# Fitting a nanobody to a ferredoxin domain

A site that mixes greasy side chains, charges of both signs and exposed backbone poses an awkward chemical problem: a binder has to cover the nonpolar parts without leaving buried polar groups unpaired. Here that site spans helix, strand and loop on a (2Fe-2S) ferredoxin domain-containing protein from Cryosericum.

Target: MKSLYICMGSACHLKSAQSILDVFRRKIQEHQLEDVVELKGSFCLGMCAEAVPVKVNDTIVHGITVENASEMFDREVMPLIRGA

Starting nanobody: QVQLQESGGGLVQAGGSLRLSCAASGRSFRIDDLGWFRKAPGKEREFVAAIDLDIDFPYYADSVKGRFAFSRDNAKNTVYLQMNSLKPEDTAVYYCVAIAEEEDYYGRPELLIYWGQGTQVTVSS

Predicted structure:
């Protein structure tokens, strides 16, 4: 079971983090990954610019926004979840 | 709904110690993370320390590592932040903060951030 963390450490990013979580939840359901990965929140310790940091186990994916969340899941996050 | 109640703030001399407490209460929620942010005059709120309750793992901002230590009392549903070797720059209002899982109006899971009312910590030189 891998953990997928969405950074929720800034009030100005809270709506974006929630929207990205919703996209990721739908993607996890579509690919039947509920037994493979768990969505979690975390407080961010690093700099959060205009994008929301997301972490898969020990790997951080930068540059995720509400607008690109579905594409970034497929391109950047899914390979880390499946890791093979 | 989550309600957070902080306590333990006060005035202390540099080099001293304080222990902050945060009690979480409410119904129909699951807390994923519980921790502390602080707000000093003229500065933005900054992360201090938190614990990931699923794996019982505390994590800290670099500025407080080695000086602050997190602990919890499961019987009282309370977390503590032991603050040692306090410095004047630690002066701030300290807020307990939680990431909680709740269901929205349509029954969908969502992560929400809840803030306590704050407790003042003042470190004199």
């Amino acid at each position: 079971m891998k953990s997928l963390y969405i950074c929720m450490g800034s009030a100005c990013h809270l709506k974006s983090a929630q929207s990205i979580l919703d996209v990721f939840r739908r993607k996890i359901q579509e690919h039947q990954l509920e037994d493979v990965v768990e969505l979690k929140g975390s407080f961010c310790l690093g700099m959060c610019a205009e994008a929301v940091p997301v972490k898969v186990n020990d790997t951080i994916v930068h540059g995720i926004t509400v607008e690109n969340a579905s594409e970034m899941f497929d391109r950047e996050v899914m390979p880390l979840i499946r890791g093979a | 709904q989550v309600q957070l109640q902080e306590s333990g703030g006060g005035l202390v001399q540099a080099g001293g110690s304080l222990r902050l407490s945060c009690a979480a209460s409410g119904r129909s929620f699951r807390i994923d993370d519980l921790g502390w942010f602080r707000k000093a005059p003229g500065k933005e709120r900054e992360f201090v320390a938190a614990i990931d309750l699923d794996i019982d793992f505390p994590y800290y901002a670099d500025s407080v590592k080695g000086r602050f230590a997190f602990s919890r009392d499961n019987a009282k549903n309370t977390v503590y932040l032991q603050m040692n070797s306090l410095k004047p720059e630690d002066t701030a209002v300290y807020y307990c903060v939680a990431i909680a899982e709740e269901e929205d109006y349509y029954g969908r899971p969502e992560l929400l951030i809840y803030w306590g009312q704050g407790t003042q910590v003042t470190v004199s030189s």

Each effect is judged from a predicted complex, so structures and outcomes alike are computed, not measured. Numbering is sequential along each chain, with no antibody scheme. Mutations are always in the binder, and each variant is built on and compared with the best design so far, the incumbent.

## 1. Position 33

D to E at position 33: a much better binder, by prediction. In CDR1, D33 only rests against target F43. E33 keeps that contact, packs against target S42, and hydrogen bonds to S42 and the F43 backbone. The extra methylene probably brings the carboxylate within reach of these partners. Binder D32 also picks up target K40 and G41, while binder F37 and Y59 lose packing on target G9 and F43, respectively. This becomes the incumbent.

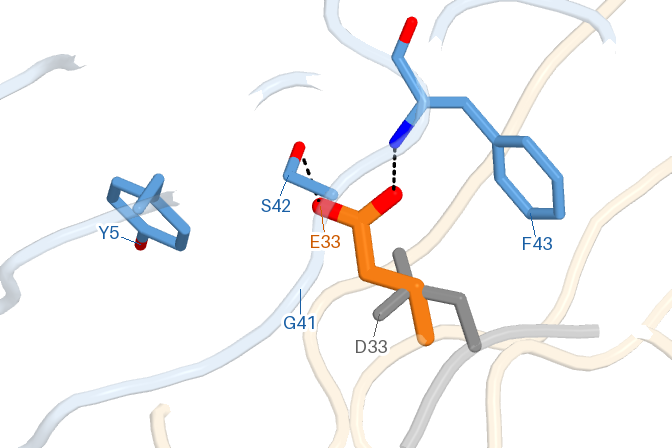
D to E at position 33 beside target Y5, G41, S42 and F43, with the old side chain gray, the new one orange and target residues blue. Each close-up shows one of several predicted models, with close polar atoms joined by dashes; the text counts only contacts that most of the models share.

## 2. Position 111

The predicted outcome for L to F at position 111, against the incumbent, is a loss. In CDR3, L111 sits against target M8, A17 and L21, and its backbone hydrogen bonds to target Q18. The ring trades A17 for target I6, K40 and G41, and binder E101 loses its salt bridge to target R25. The extra bulk may nudge the loop out of place. L111 stays.

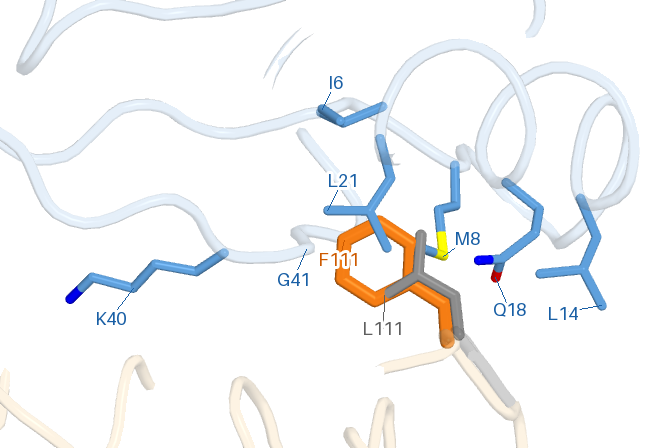
L to F at position 111, among target M8, Q18, L21 and K40.

## 3. Position 101

Swap E to Q at position 101 and the binder is expected to bind about like the incumbent. This CDR3 residue exchanges its salt bridge with target R25 for a hydrogen bond to the target L39 backbone. Either the two compensate or neither matters much, so that bridge alone is unlikely to explain the previous loss. E101 is retained.

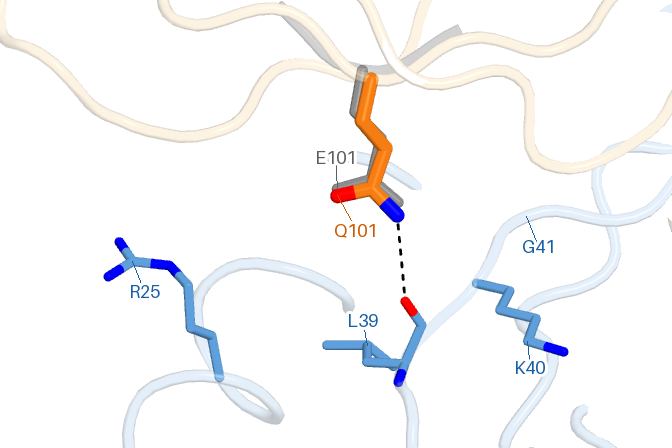
E to Q at position 101, near target R25 and L39.

## 4. Positions 55 and 111

With I to V at position 55 and L to P at position 111, predicted affinity falls sharply. No reliable binding pose emerges. I55 in CDR2 only grazes target S3, Y5 and K40, whereas L111 packs against the target helix. Proline shortens that side chain and removes the backbone NH, making it the likelier culprit, though the mutations are not separated. Neither is kept.

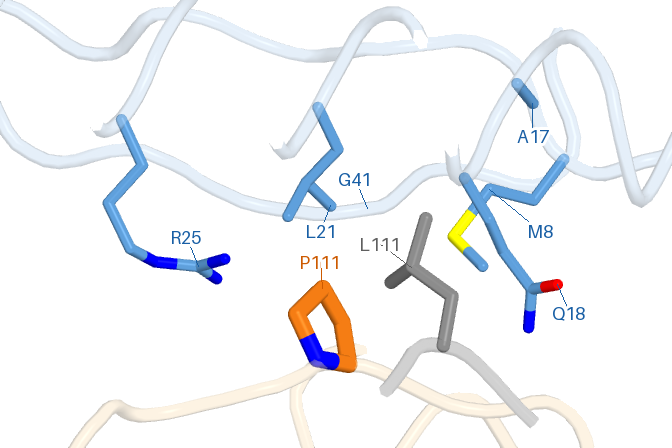
L to P at position 111, with target M8, A17, Q18 and L21.

## 5. Positions 28 and 54

Modelled binding after S to P at position 28 and D to Q at position 54 is stronger. Position 28 in CDR1 has no lasting target contact either way, though proline could stiffen the loop. In CDR2, D54 forms a salt bridge with target K40, while Q54 packs against both K40 and target E38. A neutral amide may suit a spot between opposite charges, but either mutation could be responsible. Both enter the incumbent.

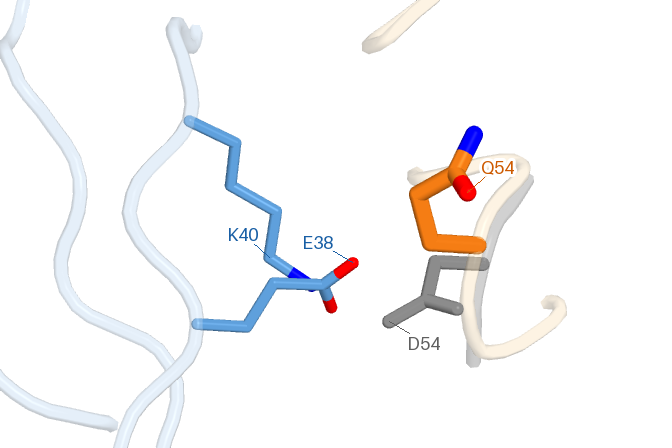
D to Q at position 54, beside target E38 and K40.

## 6. Positions 54 and 111

Q to D at position 54 with L to F at position 111: a worse binder, as computed. D54 gives up the amide's packing and puts negative charge near target E38. F111 again spreads onto target I6, K40 and G41. Since phenylalanine has already lost on its own, this does not establish what Q54 is worth. The incumbent stands.

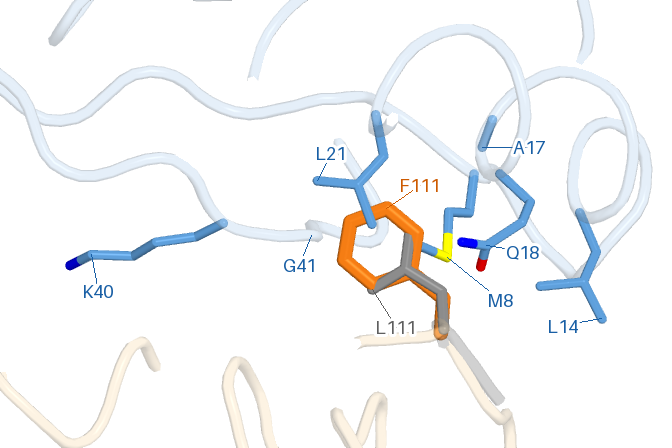
L to F at position 111, with target M8, A17, L21 and K40.

## 7. Positions 30 and 59

For R to Y at position 30 with Y to P at position 59, the predicted result is a large loss. The complex cannot be placed with confidence. In the incumbent, R30 of CDR1 pairs with target E38 and hydrogen bonds to the target L39 backbone. Y59 of CDR2 hydrogen bonds to target S42 and the C44 backbone, and packs on C44 and L45. Tyrosine cannot supply arginine's charge, nor proline tyrosine's hydroxyl, so either could be costly. Both are dropped.

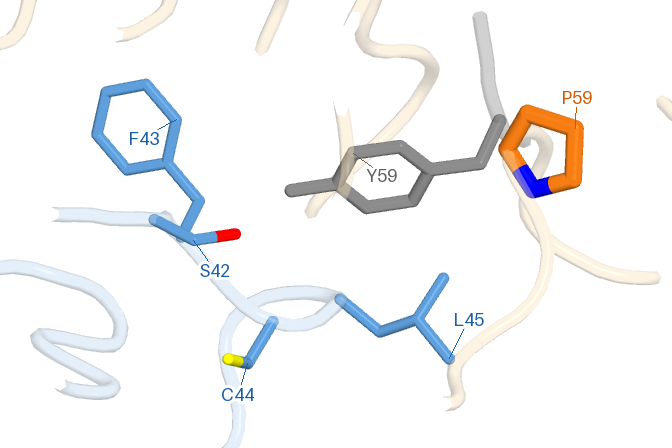
Y to P at position 59, laid onto the earlier design's pose, near target S42, F43, C44 and L45.

## 8. Positions 33 and 109

Put in E to N at position 33 and P to L at position 109, and the expected result is a far weaker binder. N33 still touches target F43, but replaces its bonds to target S42 and F43 with one to the G41 backbone. In CDR3, position 109 moves its backbone hydrogen bond from target Q18 to R25. Binder R30 loses its bond to target L39, and binder D32 lets go of target K40 and G41, although binder F37 regains target G9. This resembles the starting design and suggests that reach matters at 33, but L109 may share the blame. Neither is adopted.

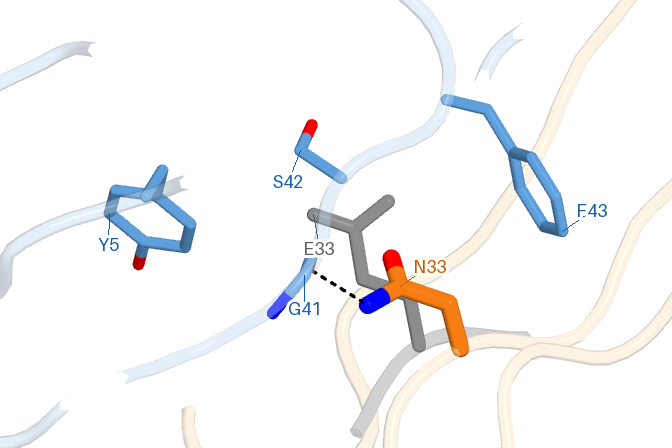
E to N at position 33, near target G41, S42 and F43.

## 9. Positions 97 and 109

As a result of V to W at position 97 and P to Y at position 109, much predicted affinity is lost. No dependable pose remains. These CDR3 residues normally lie against target F43 and R25, respectively. Tryptophan may crowd F43, or losing proline may loosen the loop. The incumbent is unchanged.

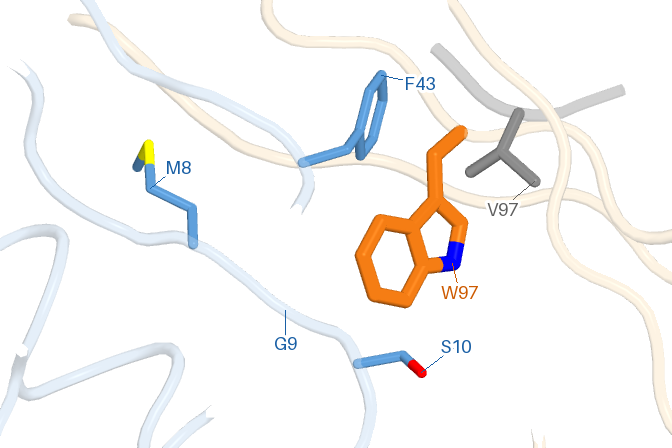
V to W at position 97, with target M8, G9, S10 and F43.

## 10. Positions 33 and 59

Computed binding after E to R at position 33 and Y to W at position 59 is far weaker, with no convincing pose. Both original residues hydrogen bond to target S42 and nearby backbone. Arginine turns an acceptor into a donor and tryptophan lacks the hydroxyl, so either might break that network. Both are discarded.

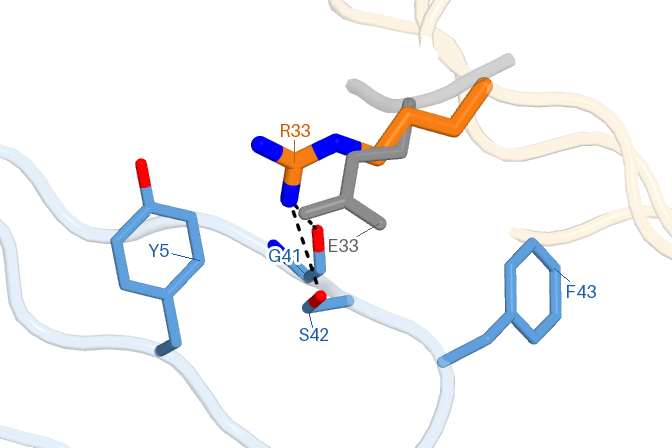
E to R at position 33, beside target S42 and F43.

## 11. Position 99

I to M at position 99: a much worse binder in the prediction. I99 in CDR3 nestles against target M8, G41, S42 and F43, while the methionine variant finds no settled pose. The two are similar in size and both nonpolar, so the compact, branched shape is probably what matters. I99 stays.

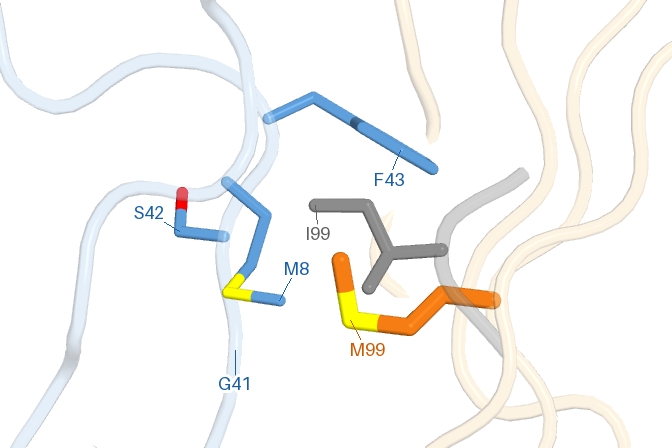
I to M at position 99, among target M8, G41, S42 and F43.

## 12. Position 111

The modelled outcome for L to F at position 111, now alone on the P28/Q54 incumbent, is a loss. The ring keeps target M8, L21 and the bond to Q18, and adds I6, A17, K40 and G41. The contacts do not explain the drop, and touching more does not guarantee a better fit. Leucine remains.

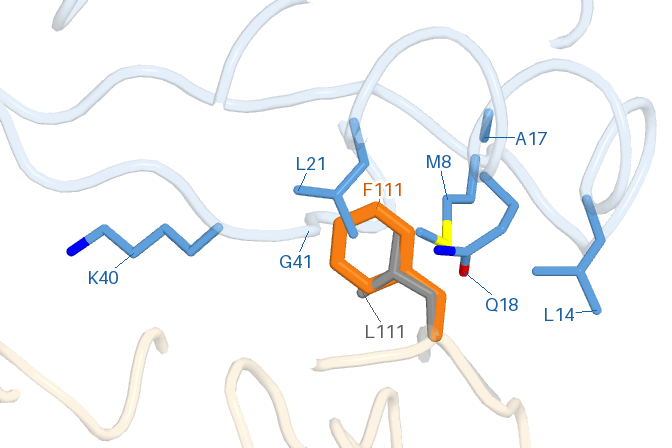
L to F at position 111, near target M8, A17, Q18 and L21.

## 13. Position 32

Swap D to P at position 32 and the binder ends up much weaker in prediction, without a trustworthy pose. D32 in CDR1 packs against target K40 and hydrogen bonds to the G41 backbone. Proline removes the carboxylate and constrains the loop next to binder E33, and either could do the damage. D32 is kept.

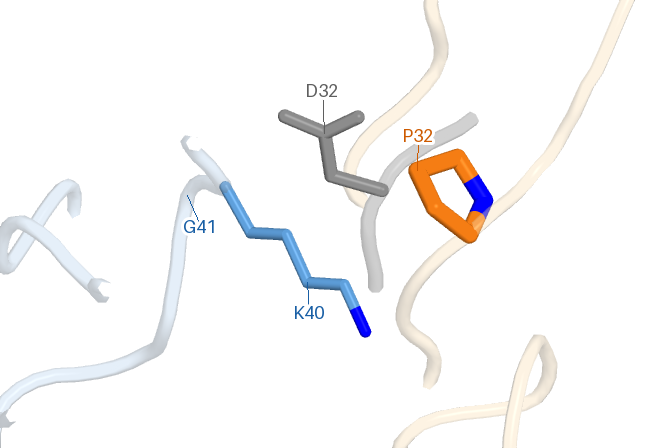
D to P at position 32, beside target K40 and G41.

## 14. Position 34

With L to V at position 34, predicted affinity is essentially neither gained nor lost. L34 in CDR1 makes no consistent target contact and V34 merely brushes target F43, so little changes at the interface. The incumbent keeps L34.

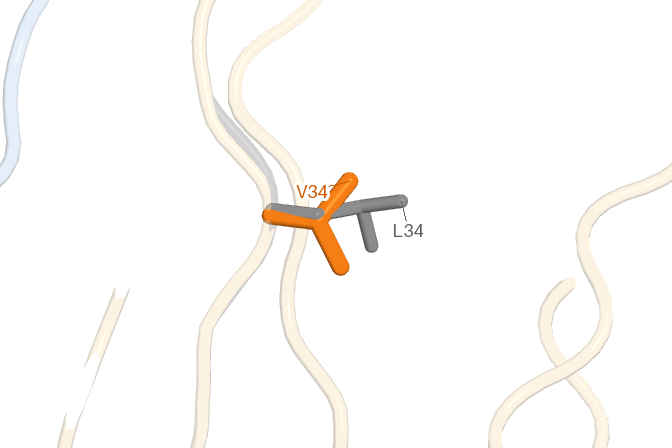
L to V at position 34, with no target residue close enough to draw.

## 15. Position 55

Expected binding after I to T at position 55 is weaker. I55 lightly touches target S3, Y5 and K40, and the smaller, more polar threonine no longer reaches Y5. Lost nonpolar cover is plausible, but such faint contacts explain little. I55 stays.

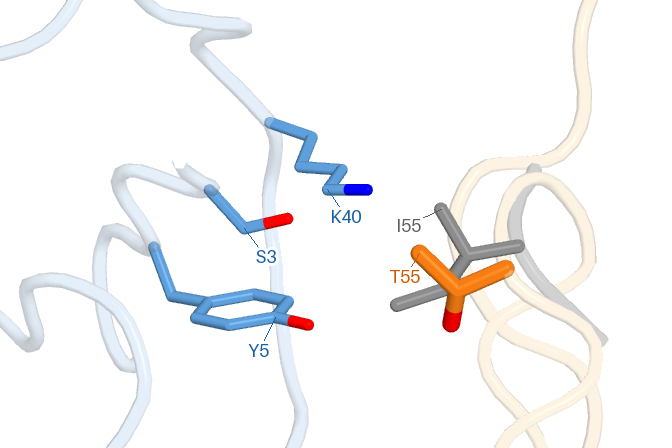
I to T at position 55, near target S3, Y5 and K40.

## 16. Position 32

D to Y at position 32: a far worse binder, as modelled. No credible pose replaces the one in which D32 meets target K40 and G41. Since proline also fares badly, a small acidic side chain seems to suit this spot beside the lysine. The mutation is not kept.

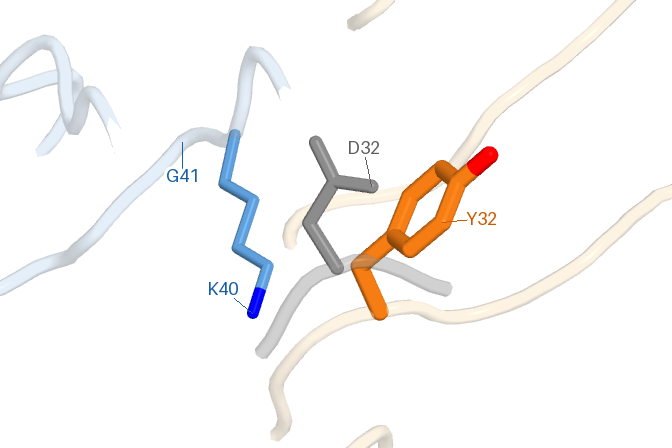
D to Y at position 32, next to target K40 and G41.

## What this target wants

The best design overall is variant 5, carrying D to E at position 33, S to P at position 28 and D to Q at position 54. It is predicted to bind far better than the start, with moderate confidence in the modelled interface.

Final sequence: QVQLQESGGGLVQAGGSLRLSCAASGRPFRIDELGWFRKAPGKEREFVAAIDLQIDFPYYADSVKGRFAFSRDNAKNTVYLQMNSLKPEDTAVYYCVAIAEEEDYYGRPELLIYWGQGTQVTVSS

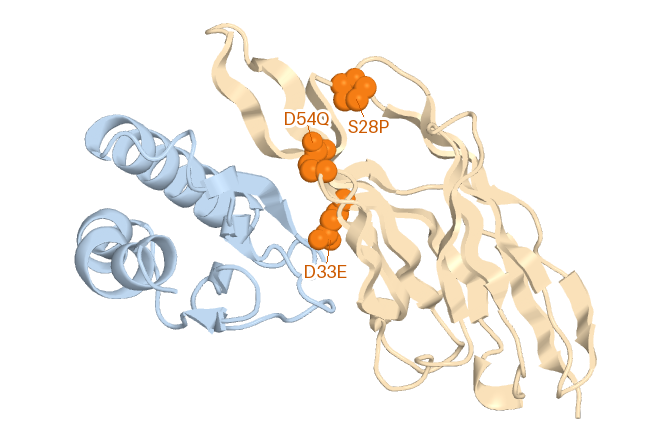
The final complex, with the target pale blue, the binder pale orange and side chains that differ from the start as orange spheres.

The predictions favor a polar grip on target residues 38 to 44. Binder E33 has the clearest support, reaching target S42 and the F43 backbone, with the small acid D32 beside it. Binder R30 and D52 pair with target E38 and K40, and Y59 adds hydrogen bonds, though none is tested alone. Neutral Q54 is favored together with P28.

They also favor closely fitted nonpolar side chains. Binder F37, F47, V97 and I99 surround target F43, while L111 and I113 cover target M8 and the neighboring helix. Keep branched isoleucine at 99, leucine at 111 and isoleucine over threonine at 55.

Avoid methionine at 99, phenylalanine at 111, and proline or tyrosine at 32. Other bulky or proline replacements at contact positions also lose, but only in pairs. The conservative swaps at 34 and 101 are tolerated, with no predicted benefit.